# Editing an antibody Fv against a Microbacterium DUF3263 protein

The target is a DUF3263 domain-containing protein from Microbacterium: MPTVPDLFAFENSHPRHTSHKEALIFDELGLRPARYYQLLRHAVMSAEGWALDPMLCRRVLSREAA

The starting antibody Fv has these heavy and light chains: VH: QITLKESGPTLVKPTQTLTLTCTVSGFSLTIVMINWIRQPPGKALEWLGVILPPDSESYNAAFMSRLTITKDNSKNQVVLTMNNMDPVDTATYYCARVDLTNLIAALDYWGQGTLVTVSS VL: DIQMTQSPSSLSASVGDRVTITCKASQDISEYLAWYQQKPGKAPKLLIYDASNRATGVPDRFSGSGYGTDFTFTISSLQPEDIATYFCQQDLPLPFTFGQGTKLEIK

Computed backbone of the complex, before any changes:
Amino acid sequence: MPTVPDLFAFENSHPRHTSHKEALIFDELGLRPARYYQLLRHAVMSAEGWALDPMLCRRVLSREAA
Amino acid sequence: QITLKESGPTLVKPTQTLTLTCTVSGFSLTIVMINWIRQPPGKALEWLGVILPPDSESYNAAFMSRLTITKDNSKNQVVLTMNNMDPVDTATYYCARVDLTNLIAALDYWGQGTLVTVSS
Amino acid sequence: DIQMTQSPSSLSASVGDRVTITCKASQDISEYLAWYQQKPGKAPKLLIYDASNRATGVPDRFSGSGYGTDFTFTISSLQPEDIATYFCQQDLPLPFTFGQGTKLEIK
């Protein structure tokens, strides 16, 4: 199970959703895309996430509001 | 309509424990941060701590040894507990929200505030 | 922790004047700065978020600008009802921190 730092490092390296990103989600994290984004959403709403990378939290939440 | 309301006002004696309840309406606690902030008479605002949707908390280091924030989503309540109160803790205490689903991301709604007086 | 320093601590101005208040962050906070108005005995009210965006219902005489560490809040034409304390707050990293406030009075 990837940690909050693992999810954030991956998201910072691959900020845009593409088919290439989907392949890397499997290869690097062992997750299906839907599960990755579910875990990411939970992490950006957590105190751990906001302590680690608040700018990423705001970016992810901003994209979901659009 | 969005509201937050702090319980009180409260008078406590030195060394006693303060418990404040913020009751919210018009939104779910699953989509916001709830912050506790205080303001001593005539002084600046001090951020005390926050609770976030996945049951995560963060506290101001100056207060973390004596602060606990908990919530009950089904009761629309957020509870601040502060141990070992001292007269210098006399202040107006506020709860305020940040909407995590909105682009605003600032303290957009505040409670009216509640006066907490600590004296013998 | 990020320290927020406001200038000036107080000021006195006449109706119709342009008023400027500044806020300096001890570290780069990008645009993640809010401005609040607090009238005596009342809770703060959000005026500006993300440095420059007015909150809903806020008159357009209130504006903000800045990025990084240096931020400015402006009232273009002071009105009698603008008597209040104004303060900034950074909302990038926890813990969130507030400026000490600027008390605005009408001459």

The site is a mostly helical surface running from target H42 to A65. The heavy chain covers a nonpolar patch around M45, A47, W50 and L61, while the light chain meets target P54, M55 and R58.

Antibody residues are marked heavy or light, and numbering is sequential along each chain. Each mutant is built from and compared with the incumbent, the best design so far. All structures and binding effects here are computed estimates that experiments would have to confirm.

## Heavy L100Y and light L92V

Q: Heavy L100 in CDR-H3 rests against target M45, W50 and L61, and light L92 in CDR-L3 against target P54 and M55. What happens when they become tyrosine and valine?

A: The mutant ranks far worse and cannot be placed reliably on the target. Tyrosine may crowd its patch, or valine may fall short, but their effects cannot be separated.

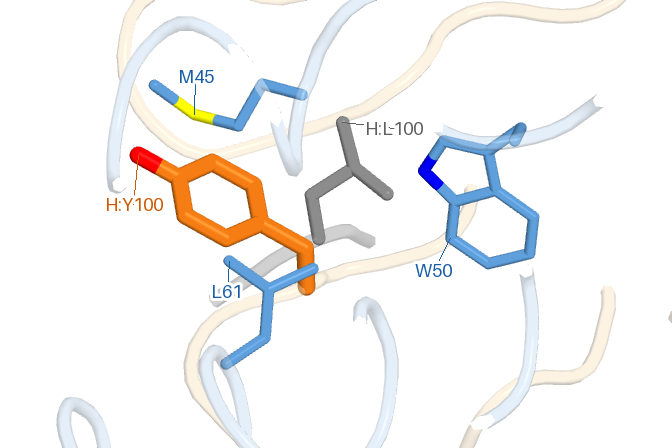
Heavy L100Y is shown with the old side chain gray, the new one orange, and target M45, W50 and L61 blue. Here and below, any dashes link polar atoms that lie close in one sampled model; the text follows the consensus of the predictions, so the two can differ.

## Light L92A

Q: What if light L92 alone, lying against target P54 and M55, becomes alanine?

A: This is expected to reduce affinity greatly, and the binding geometry becomes uncertain. A methyl group probably cannot reach the nonpolar surface that leucine covers.

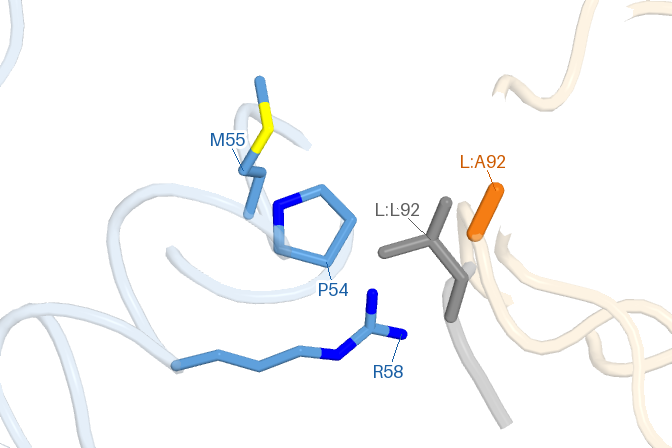
Light L92A appears beside target P54, M55 and R58.

## Light Y32F

Q: Light Y32 in CDR-L1 contacts target M55 and R58. How does phenylalanine compare?

A: It ranks worse in this background. The edit removes only a hydroxyl, and with no dependable model of the complex, the cause is unclear.

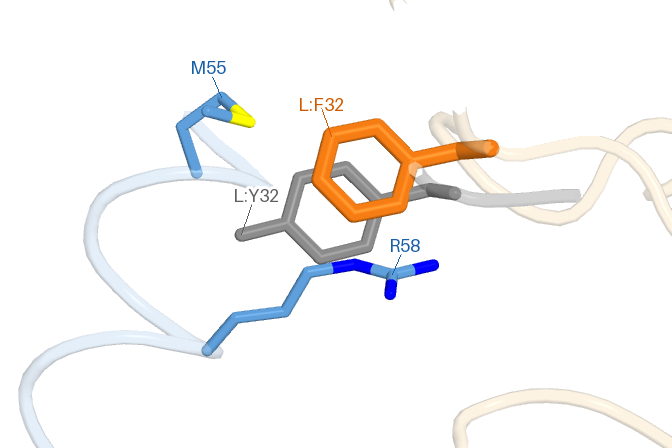
Light Y32F is drawn with target M55 and R58.

## Heavy A105F

Q: Heavy A105 in CDR-H3 grazes target R58. What does phenylalanine do here?

A: The edit is computed to be favorable, and this mutant becomes the incumbent. The ring lies against target R58 and L61, probably filling space that alanine leaves open. Light D50 also gains a salt bridge to target R58, while heavy L103 loses contact with target A65.

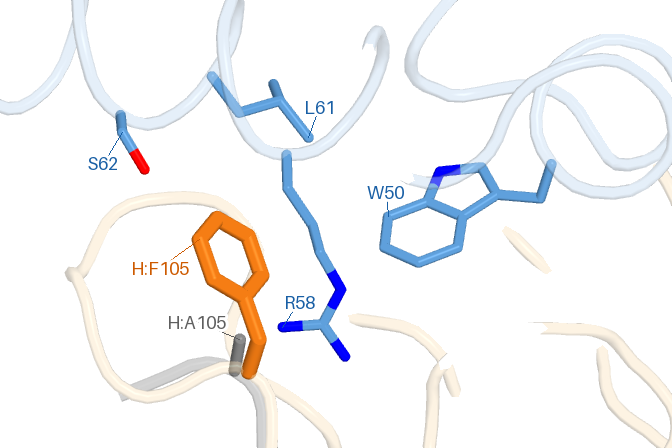
Heavy A105F is shown among target W50, R58, L61 and S62.

## Heavy S56Y

Q: Heavy S56 in CDR-H2 touches target S46 and A47 and hydrogen-bonds to the A47 backbone. How does tyrosine fare?

A: It ranks far worse, and no trustworthy placement emerges. Tyrosine is probably too long to keep serine's close hydrogen bond, and its ring may crowd the target.

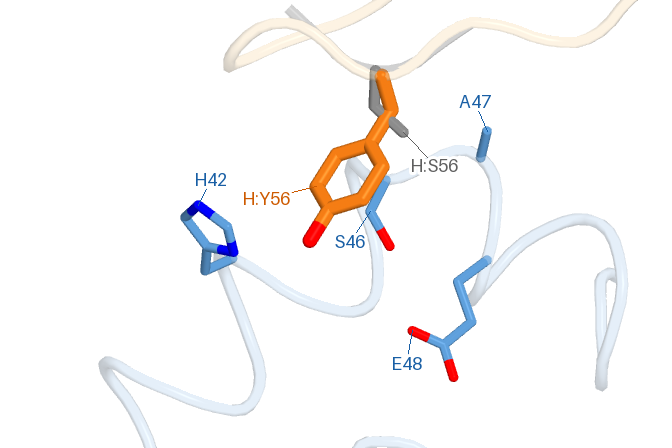
Heavy S56Y is laid onto the incumbent's pose near target H42, S46, A47 and E48.

## Heavy L52F

Q: Heavy L52 in CDR-H2 sits on target M45 and A47. What follows from a change to phenylalanine?

A: The edit is expected to enhance affinity and is carried forward. The ring keeps those contacts and adds target S46 and W50, suggesting that it covers the patch more fully. Heavy L103 regains target A65, and heavy S56 stops touching target S46.

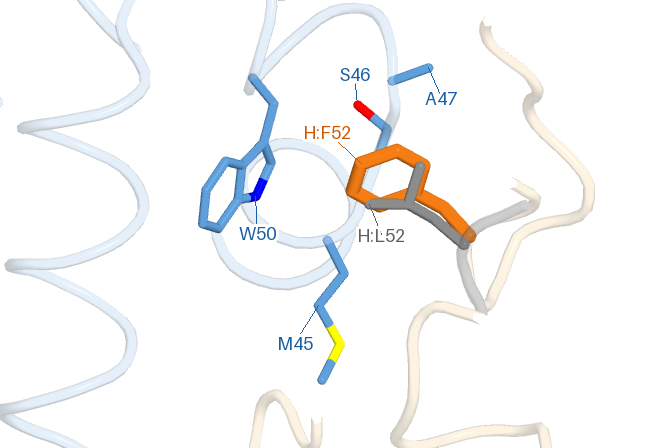
Heavy L52F appears with target M45, S46, A47 and W50.

## Light Y32E

Q: What if light Y32, resting on target M55 and R58, becomes glutamate?

A: The change is computed to be unfavorable. Glutamate forms a salt bridge with target R58 but gives up M55, and heavy F105 loses a contact with target W50. The new charge pair apparently does not repay the lost packing.

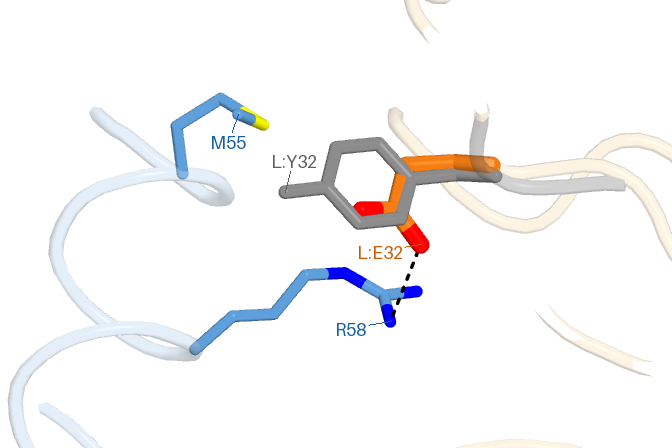
Light Y32E is drawn beside target M55 and R58.

## Heavy P54I

Q: Heavy P54 in CDR-H2 meets target H42, M45 and S46. How does isoleucine compare?

A: The ranking is about the same, so the incumbent stays. Isoleucine keeps target H42 and M45 but not S46, which suggests that the last contact is dispensable.

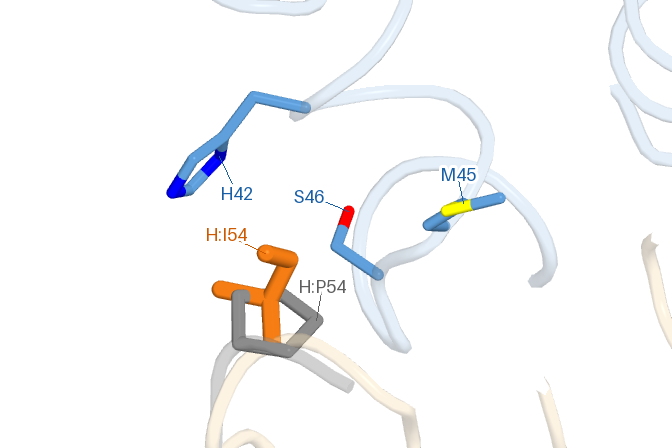
Heavy P54I is shown with target H42, M45 and S46.

## Heavy F52Y and heavy L103F

Q: Heavy F52 covers target M45, S46, A47 and W50, while heavy L103 in CDR-H3 touches target S62 and A65. What do tyrosine and phenylalanine do in their places?

A: Together they are expected to reduce affinity. Both positions keep their partners, and heavy F103 adds target A66, so the contacts do not explain the result. A buried hydroxyl or extra bulk could be costly, but neither edit is isolated.

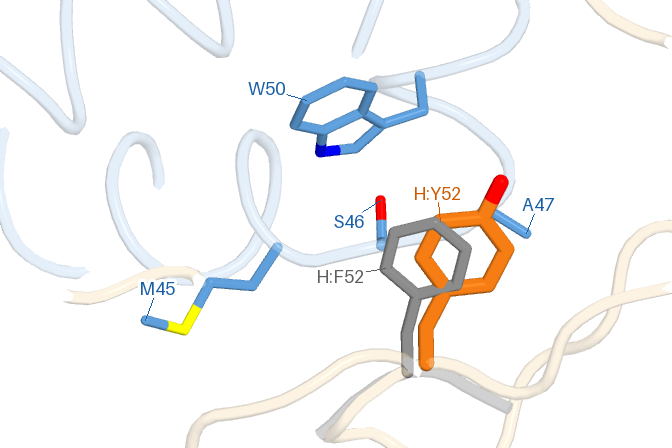
Heavy F52Y appears among target M45, S46, A47 and W50.

## Heavy N102S and heavy L103G

Q: In CDR-H3, heavy N102 brushes target A65, and heavy L103 lies against target S62 and A65. What happens with serine and glycine?

A: This mutant ranks better and becomes the incumbent. Heavy S102 only skims target A65, as heavy G103 does target S62 and A65, so added contact is not the explanation. Smaller residues may let the loop settle with less strain, though neither edit can be credited alone.

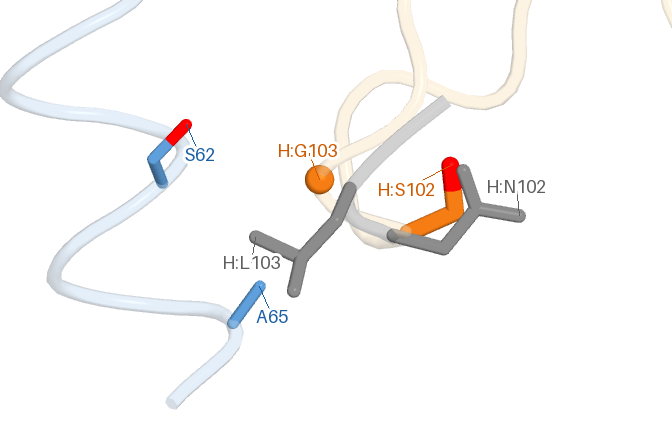
Heavy L103G and heavy N102S are drawn with target S62 and A65.

## Heavy F105L and light D91K

Q: Heavy F105 contacts target W50, R58 and L61. Light D91 in CDR-L3 makes a salt bridge and a backbone hydrogen bond to target R58. How do leucine and lysine fare at these positions?

A: The pair is computed to be unfavorable. Heavy L105 keeps target R58 and L61 and adds a backbone hydrogen bond to R58, but loses W50. Light K91 retains its hydrogen bond while bringing a positive charge against target R58. The light D50 salt bridge disappears, as does a contact between heavy P53 and target M45. Repulsion and thinner packing may both contribute.

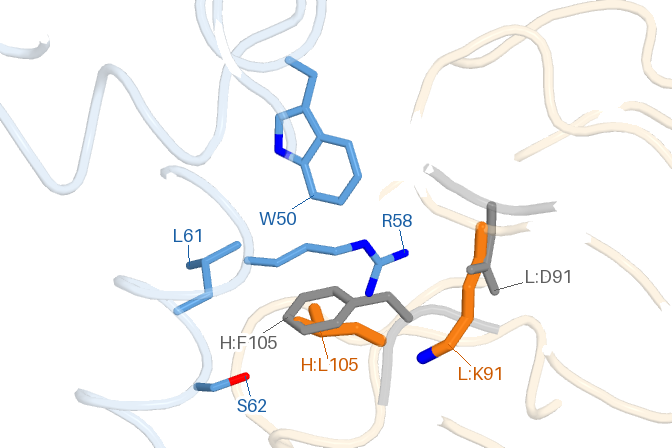
Heavy F105L and light D91K are shown with target W50, R58, L61 and S62.

## Heavy M33F and light Y32W

Q: Heavy M33 in CDR-H1 leans on target W50, and light Y32 on target M55 and R58. What if they become phenylalanine and tryptophan?

A: The edits are expected to reduce affinity sharply. Both rings keep the old partners, but light D50 loses its salt bridge to target R58. Added bulk at either position may distort the fit.

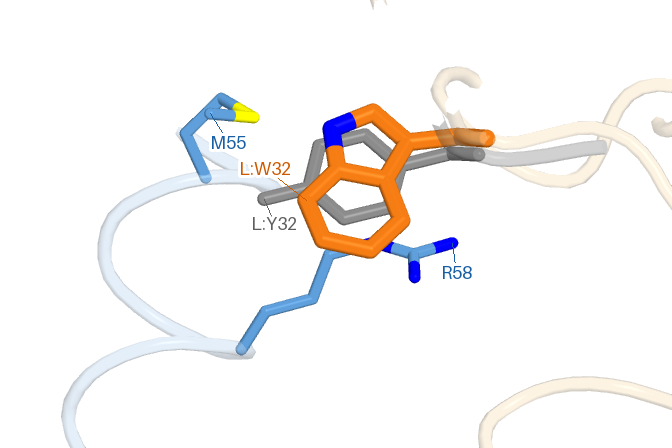
Light Y32W appears beside target M55 and R58.

## Light Y32F in the current incumbent

Q: Light Y32 still touches target M55 and R58. How does phenylalanine compare now that the heavy chain has changed?

A: This time it ranks about level, and the incumbent is kept. The ring holds both contacts, although light L92 loses target M55. The hydroxyl's value seems to depend on the surrounding interface.

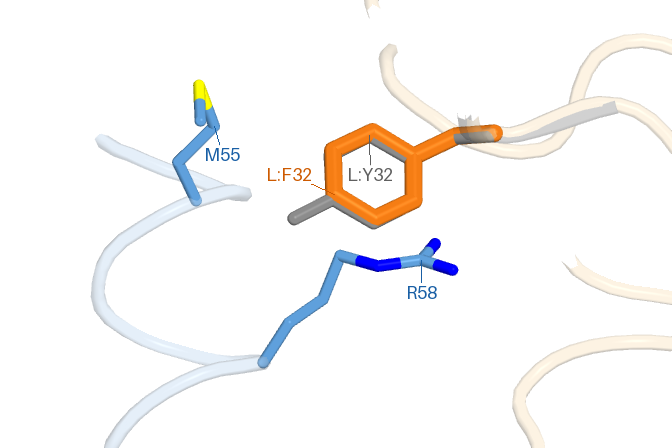
Light Y32F is shown next to target M55 and R58.

## Light D91W

Q: Light D91 engages target R58 through a salt bridge and a backbone hydrogen bond. What does tryptophan do?

A: Predicted affinity is essentially unchanged, so aspartate stays. The hydrogen bond survives, and light L94 and F96 gain contact with target W50, perhaps offsetting the lost salt bridge.

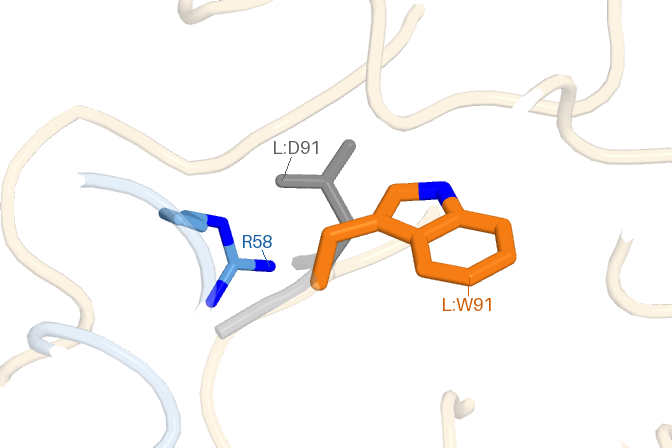
Light D91W is drawn with target R58.

## Heavy S102T

Q: Heavy S102 makes glancing contact with target A65. What happens with threonine?

A: The edit is computed to be neutral and is not kept. Contact remains marginal, so the extra methyl probably has little to pack against.

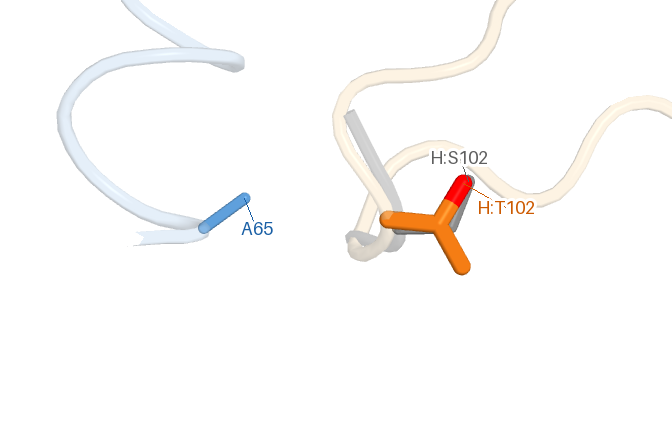
Heavy S102T appears near target A65.

## Light S30Q

Q: Light S30 in CDR-L1 grazes target M55. How does glutamine fare?

A: It ranks alongside the incumbent, which stays. The longer side chain still scarcely reaches target M55 and probably remains mostly in solvent.

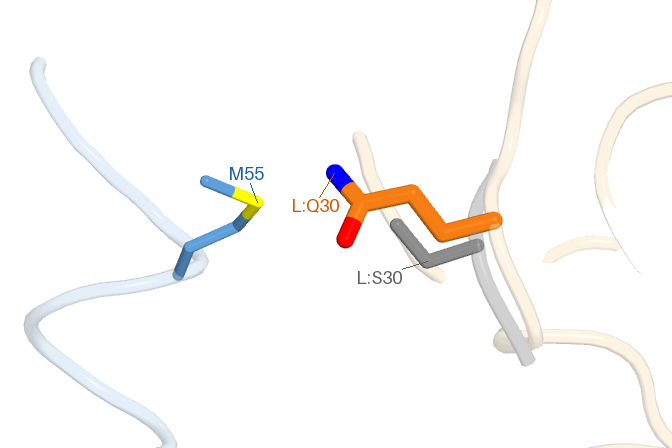
Light S30Q is shown near target M55.

## Heavy S58R

Q: Heavy S58 in CDR-H2 brushes target A47. What if it becomes arginine?

A: Little change in affinity is expected, and serine is retained. Arginine settles against target A47, and heavy L100 picks up target W50. The cost of ordering a long, charged side chain may cancel those gains.

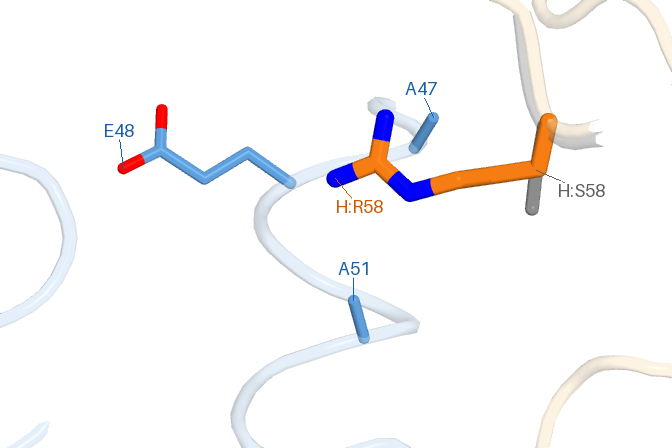
Heavy S58R is drawn with target A47, E48 and A51.

## The final design and what the target wants

The best design carries heavy L52F, N102S, L103G and A105F, and ranks far better than the start: VH: QITLKESGPTLVKPTQTLTLTCTVSGFSLTIVMINWIRQPPGKALEWLGVIFPPDSESYNAAFMSRLTITKDNSKNQVVLTMNNMDPVDTATYYCARVDLTSGIFALDYWGQGTLVTVSS VL: DIQMTQSPSSLSASVGDRVTITCKASQDISEYLAWYQQKPGKAPKLLIYDASNRATGVPDRFSGSGYGTDFTFTISSLQPEDIATYFCQQDLPLPFTFGQGTKLEIK

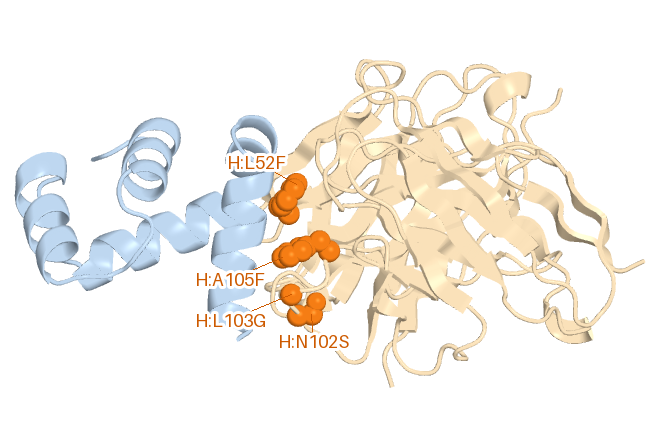
The final complex shows the target in pale blue and the binder in pale orange, with side chains that differ from the start as orange spheres.

In this confidently modelled interface, the predictions favor nonpolar cover over target M45, A47, W50 and L61. Phenylalanines at heavy 52 and 105 supply it, alongside heavy M33, P53, P54 and L100. They also favor a small hydrogen-bonding serine at heavy 56 and the compact serine and glycine pair at heavy 102 and 103.

On the light chain, they favor leucine at 92 against target P54 and M55, and tyrosine at 32 over target M55 and R58, with phenylalanine comparable in the final background. Light D50 and D91 complement the charge of target R58, although tryptophan is tolerated at light 91.

The predictions argue against tyrosine at heavy 56, alanine at light 92 and glutamate at light 32. Lysine at light 91 and bulkier rings at heavy 33, 52, 100 and 103 or light 32 also deserve caution, though that evidence comes only from paired edits.